# Designing a minibinder for an Acinetobacter zinc-finger protein

The target is a transcription factor zinc-finger domain-containing protein from Acinetobacter.

Target sequence: MKICPRCEQSVILEKVLKFNKQHIFICDECDAIWFDMKNISPTTFIDFSTYMEGFSRTDQWSEFEDKIRK

Starting minibinder: SLLLRLAISIFETEMARTSKRLIDEMGTDPSNKAVAEFLRLEQALFDKLTAGLSDDDQDRMRDVQNKVLTDFAAAFNKRRAEILAARAAKLNQ

Computed backbone of the complex, before any changes:
């Protein structure tokens, strides 16, 4: 269990996006995302909404697969 | 394999150049426009370079992609912080 280094209010969850199969790590409080567990830091995040906007998608959590892998 | 090494080299080189250019082009604009454009260009180049690679080689390219995205995020966040700090300093004059 890893505490979000950006907001320090919640934990980092591991998720996979349905549309592109991108594996991400996300804070469920501030929605900061990272792409590698080794690089989770207060300076290496992208906002989830910003990431999804780059693909013309909304930042709804329904975009995540129900399982971590497969 | 030689093809995978070439793809990695091209991807890293071009995305490092693109990152520097987009960060420089931000000027005093702290918005996420640079991020959106980087993501568009990154995905387009990634798709081109990974077409025809084996499943194992595509997985290796995804690790490279994650590093490229992380490096850009760090640079963007640093530049945005500099822009916002400069704005705050002006307001306190």
């Amino acid at each position: 269990m890893k505490i979000c280094p950006r907001c320090e209010q919640s934990v980092i969850l591991e998720k996979v996006l349905k549309f592109n199969k991108q594996h991400i790590f996300i804070c469920d409080e501030c929605d900061a995302i990272w792409f590698d567990m080794k690089n989770i830091s207060p300076t290496t995040f992208i906002d989830f909404s910003t990431y999804m906007e780059g693909f013309s998608r909304t930042d709804q959590w329904s975009e995540f697969e129900d399982k971590i892998r497969k | 394999s030689l093809l995978l090494r070439l793809a990695i080299s091209i991807f890293e080189t071009e995305m490092a150049r693109t990152s520097k250019r987009l960060i420089d082009e931000m000027g005093t604009d702290p918005s996420n426009k640079a991020v959106a454009e980087f993501l568009r260009l990154e995905q387009a180049l990634f798709d081109k370079l990974t077409a025809g690679l084996s499943d194992d080689d595509q997985d290796r390219m995804r690790d490279v992609q994650n590093k490229v995205l992380t490096d850009f995020a760090a640079a963007f966040n640093k530049r945005r912080a500099e822009i916002l700090a400069a704005r705050a300093a002006k307001l306190n004059q």

All structures and binding effects described here are computational predictions, with no experimental measurements behind them.

## Design 1: L6M

L6M performs about the same in silico as the starting design, which remains the baseline. Position 6, in the binder's first helix, makes no lasting target contact as either leucine or methionine. Elsewhere, binder R80 comes near the similarly charged target R6, with no evident cost.

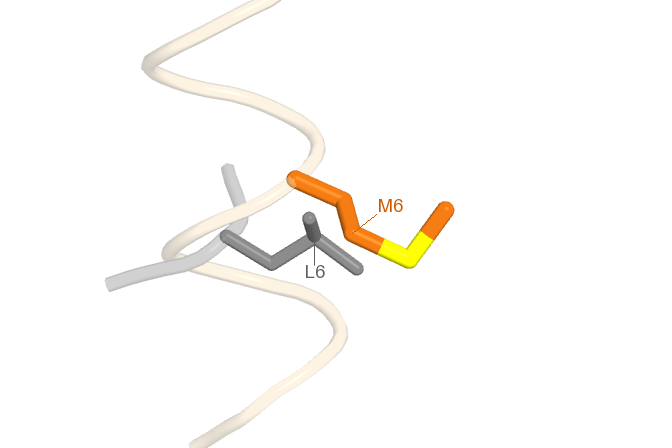
L6M, with no target residue near enough to draw; close-ups show the old side chain in gray, the new one in orange and target residues in blue. These views use one predicted model apiece and draw its polar contacts as dashes; a bond that most other predictions lack is treated as absent in the text.

## Design 2: N66Q

With N66Q, the binder is predicted to bind more weakly than the baseline. N66, in helix 3, hydrogen-bonds to target Q22 and rests against target F35. Glutamine keeps the F35 contact but loses the bond, perhaps because its extra carbon misplaces the amide. Binder L39 gains contact with target F55, while binder N77 stops packing against target F45.

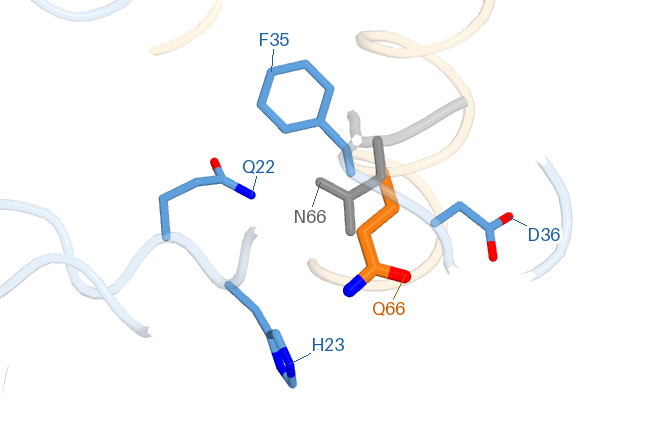
N66Q beside target Q22, H23, F35 and D36.

## Design 3: N66V

N66V underperforms the baseline in silico. Valine is branched close to the backbone and has no polar group to replace asparagine's bond to target Q22. That is a plausible cause, but the binder's placement is too uncertain to read new contacts.

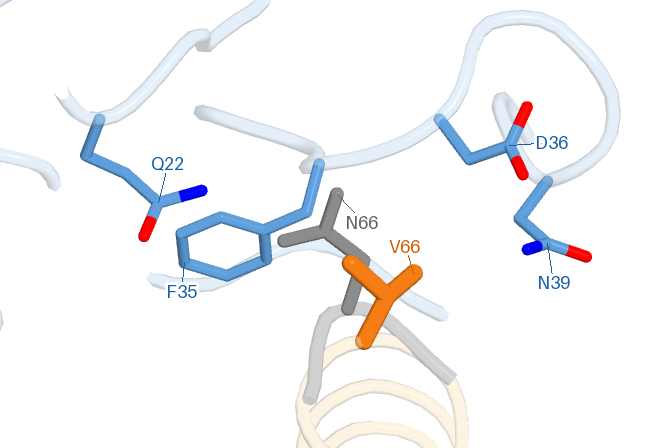
N66V with target Q22, F35, D36 and N39.

## Design 4: L69H

Predicted binding weakens with L69H. In the baseline, this helix 3 leucine lies against target F35, pairing an aliphatic side chain with an aromatic ring. Histidine is flatter and more polar and may suit that spot less well, though the variant gives no reliable pose to check.

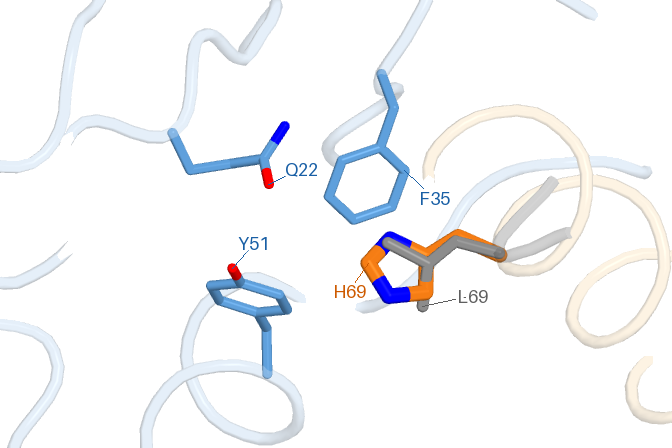
L69H near target Q22, F35 and Y51.

## Design 5: L39A/L69E/A73L

L39A/L69E/A73L underperforms the baseline by a wide margin in silico. The changes shorten the helix 2 side chain that meets target Y51, put a charge where leucine meets target F35, and add bulk where alanine fits against target T44 and I46. Any of these could disturb nonpolar packing. No dependable complex emerges, and their effects cannot be separated.

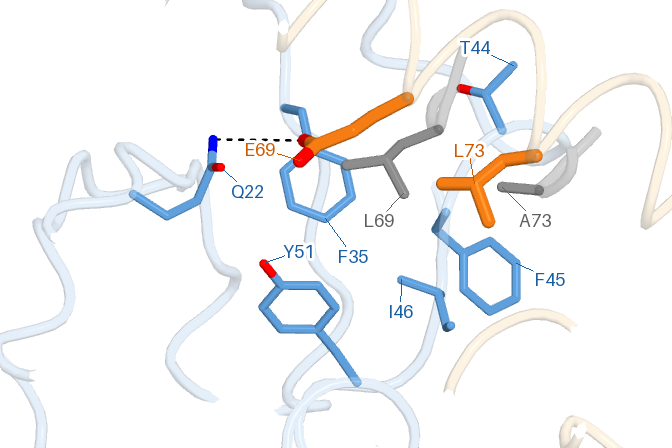
A73L and L69E among target Q22, F35, T44, F45, I46 and Y51.

## Design 6: N32S/N66F/L69M

This design, N32S/N66F/L69M, is predicted to bind far more weakly than the baseline. Binder N32, in a loop, touches and hydrogen-bonds to target T50, and a shorter serine might not reach. Phenylalanine at 66 cannot bond to target Q22, while methionine at 69 offers target F35 a more flexible partner. With the binding mode unresolved, these remain possible explanations.

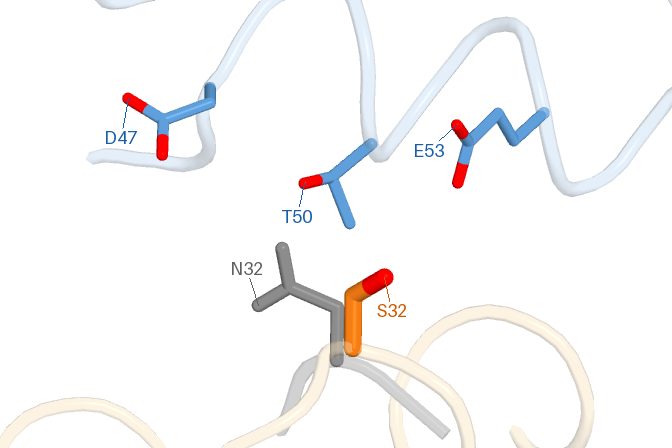
N32S with target D47, T50 and E53.

## Design 7: K33E/L41R/D59E

K33E/L41R/D59E outperforms the baseline in silico, and all three changes are carried forward. Positions 33 and 41 lie in helix 2 and position 59 in helix 3. None holds a steady target contact before or after, but binder R62 gains a hydrogen bond to the backbone of target N20. The effect may be indirect, through surface charge or helix positioning, and no single change can take the credit.

In this new baseline, binder N66 also bonds to the backbone of target F35, and binder V35 touches target I46 as well as T50.

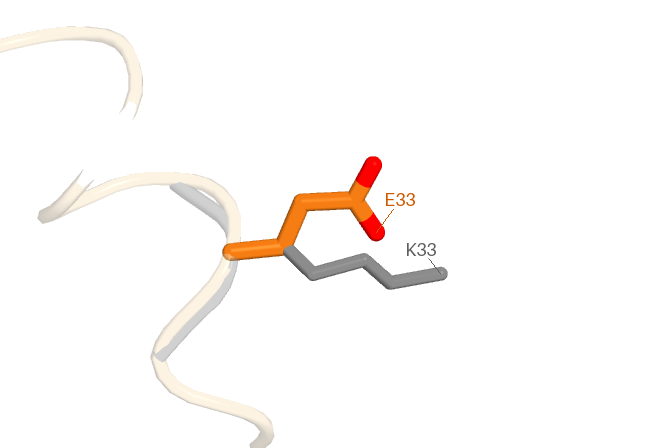
K33E, with no target residue close enough to be drawn.

## Design 8: Q43K/R62Y/N66T

A large drop in predicted binding follows Q43K/R62Y/N66T. Binder Q43, in helix 2, lies against target F55, and lysine brings a charge to that ring. Tyrosine removes the arginine that bonds to target N20, and threonine removes the amide that bonds to target Q22 and F35. The variant cannot be placed with confidence, so which loss matters most is unknown.

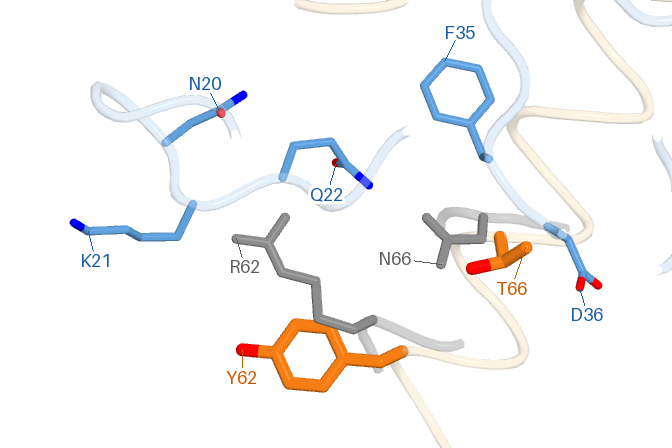
N66T and R62Y near target N20, K21, Q22, F35 and D36.

## Design 9: N66F

On its own, N66F greatly underperforms the baseline in silico. An aromatic ring might seem a natural partner for target F35, but it cannot make asparagine's hydrogen bonds to that residue's backbone or to target Q22. No trustworthy pose results. The inference is that this site favors a compact polar side chain over a large hydrophobic one.

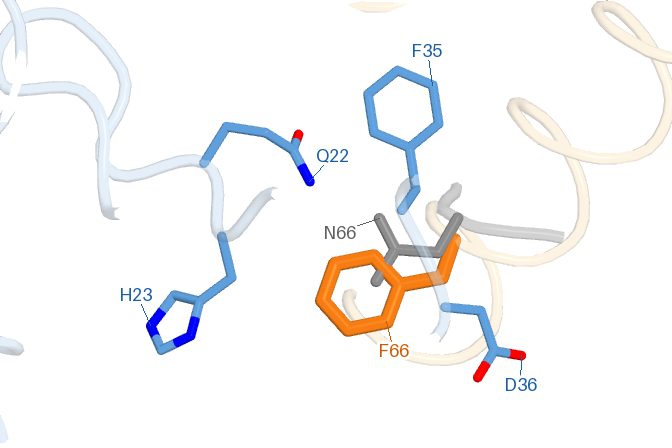
N66F beside target Q22, H23, F35 and D36.

## Design 10: R40Q/N66D/L69F

R40Q/N66D/L69F is expected to bind much more weakly than the baseline. Binder R40, in helix 2, only grazes target G54, whereas the other two positions both meet target F35. Aspartate at 66 keeps asparagine's shape but is charged and cannot donate hydrogen bonds, and phenylalanine at 69 needs more room. The complex is too uncertain to test either explanation.

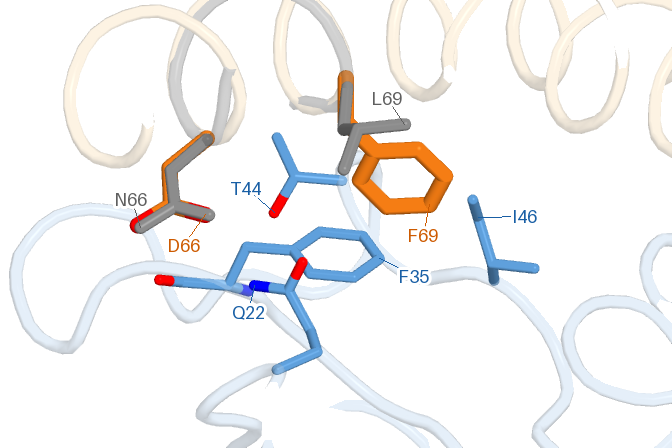
N66D and L69F, laid onto the baseline's pose, with target Q22, F35, T44 and I46.

## Design 11: V35Q/R40Q/A73L

In silico, V35Q/R40Q/A73L underperforms the baseline badly. Glutamine at binder position 35, in helix 2, keeps valine's contact with target I46 but loses T50. Glutamine at 40 brushes target G54 just as arginine does. Leucine at 73, in helix 3, retains target I46 but trades T44 for F35, and binder R62 loses its bond to target N20. The larger side chains may shift the helices on the target, though neither is tested alone.

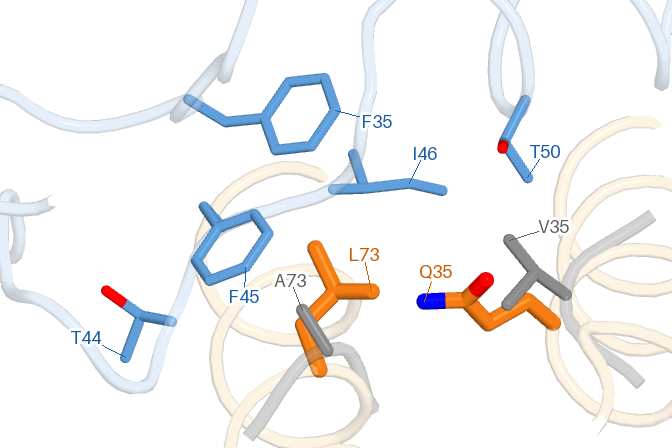
A73L and V35Q among target F35, T44, F45, I46 and T50.

## Design 12: V35Y/Q65T/A74H

Predicted binding is far weaker with V35Y/Q65T/A74H. Tyrosine at 35 keeps valine's contacts with target I46 and T50. In helix 3, threonine at 65 gives up a faint contact with target Q22, while histidine at 74 turns a light touch on target T43 and T44 into a hydrogen bond to the T43 backbone.

Elsewhere, binder Q43 leaves target F55, binder R62 loses target N20, and binder A73 leaves target T44. The new bond appears to come at the price of a poorer overall fit.

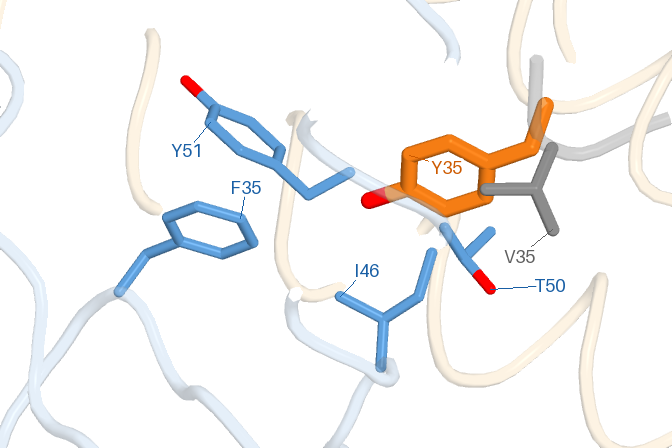
V35Y with target F35, I46, T50 and Y51.

## Design 13: A36F

A36F is predicted to bind more tightly and joins the baseline. The alanine, in helix 2, scarcely reaches target G54. Phenylalanine spreads across target T50, E53 and G54, and binder L39 gains contact with target F55.

These target residues lie along one helix, where glycine's lack of a side chain leaves room for a ring to lie close. Filling that space is the likely benefit, and this time the gain belongs to a single change.

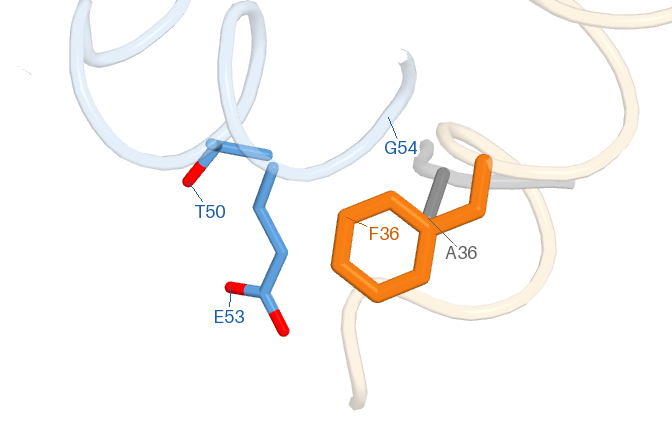
A36F against target T50, E53 and G54.

## Design 14: N66H/L69M/A74G

N66H/L69M/A74G underperforms the new baseline in silico. Histidine preserves asparagine's hydrogen bonds to target Q22 and the F35 backbone, along with its packing on F35. Methionine also stays against F35, and glycine still skims target T43 and T44. The only lost contact is between binder Q43 and target F55, so contacts explain little here. Glycine may loosen helix 3, but that effect is not isolated.

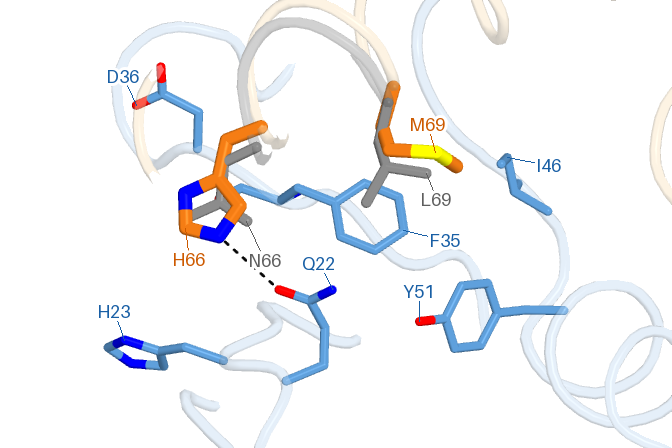
N66H and L69M among target Q22, H23, F35, D36, I46 and Y51.

## Design 15: R79K

R79K leaves predicted binding essentially unchanged and is not adopted. Neither side chain at this helix 3 position engages the target consistently. The swap also keeps the positive charge, so little effect is a reasonable result.

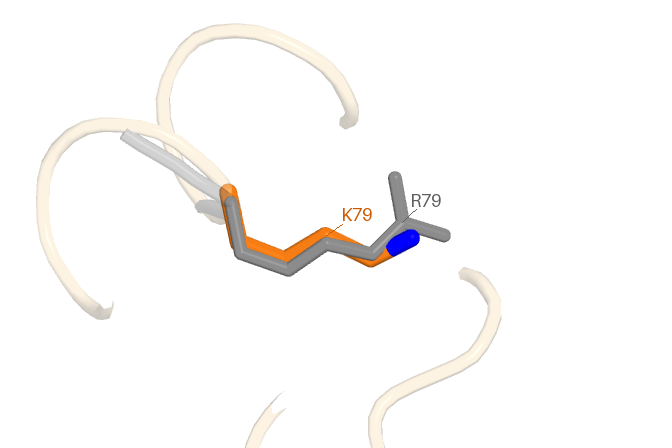
R79K, with no target residue within drawing range.

## Design 16: Q43N/Q65W/T70Q

The combination Q43N/Q65W/T70Q is predicted to bind far more weakly than the baseline. Asparagine at 43 still meets target F55, and tryptophan at 65 only brushes target Q22, F35 and Y51. In helix 3, T70 rests on target N39 and T44. Glutamine instead packs against target W34, F35 and D36 and bonds to the backbones of F35, D36 and N39.

Binder L69 gains target I46 and binder N77 packs against target F45, but binder L39 loses target F55 and binder N66 loses its bond to the F35 backbone. Glutamine may compete with N66 for that backbone. Whatever the cause, added contacts do not guarantee a better prediction.

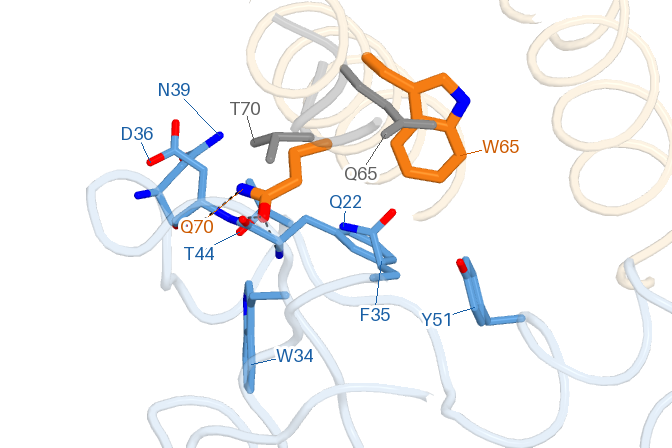
T70Q and Q65W with target Q22, W34, F35, D36, N39, T44 and Y51.

## Design 17: L69F

L69F alone underperforms the baseline heavily in silico. The ring keeps leucine's contact with target F35 and extends to I46, while binder A73 loses I46. Binder V35 gains contact with I46, and binder R62 bonds to target Q22. The ring may crowd an already fitted patch. Since histidine also fares worse here, leucine's shape seems to matter as well as its hydrophobicity.

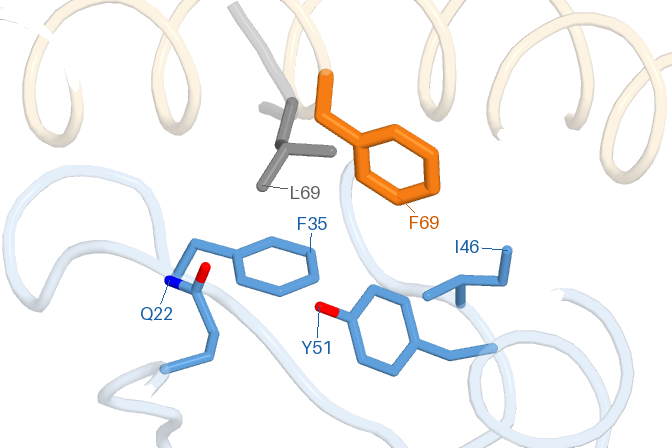
L69F near target Q22, F35, I46 and Y51.

## The final design

Design 13 is the best overall, carrying K33E/A36F/L41R/D59E. It far outperforms the starting design in silico, and its interface is predicted with confidence.

Final sequence: SLLLRLAISIFETEMARTSKRLIDEMGTDPSNEAVFEFLRREQALFDKLTAGLSDDDQERMRDVQNKVLTDFAAAFNKRRAEILAARAAKLNQ

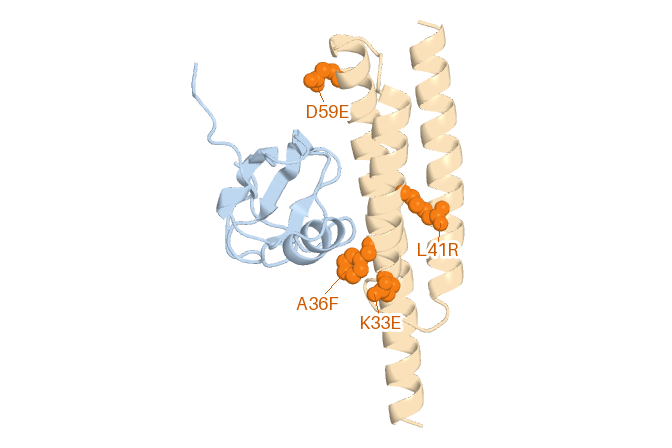
The final complex, with the target in pale blue, the binder in pale orange and side chains that differ from the start as orange spheres.

## What this target wants from a binder

The predictions favor covering the target's helix with binder helix 2 and the loop before it. Binder N32 supplies a hydrogen bond to target T50, with a compact V35 packed alongside. An aromatic F36 covers target T50, E53 and G54, while L39 meets target Y51 and F55 and Q43 also rests on F55.

On helix 3, they favor a small neutral amide at 66, bonding to target Q22 and the F35 backbone, and an aliphatic leucine at 69 against F35. Binder T70 fits against target N39 and T44, and A73 against T44 and I46. Binder N77 bonds to the backbones of target T43 and F45.

The clearest changes to avoid are a longer or nonpolar side chain at 66 and a ring at 69. Extra bulk at 35, 65, 70, 73 or 74 is also suspect, though it appears only in combined changes. Conservative swaps away from the interface make little difference, while E33, R41 and E59 help as a set. The predictions favor adding bulk where the target leaves room, as at G54, while preserving the close fit around target F35.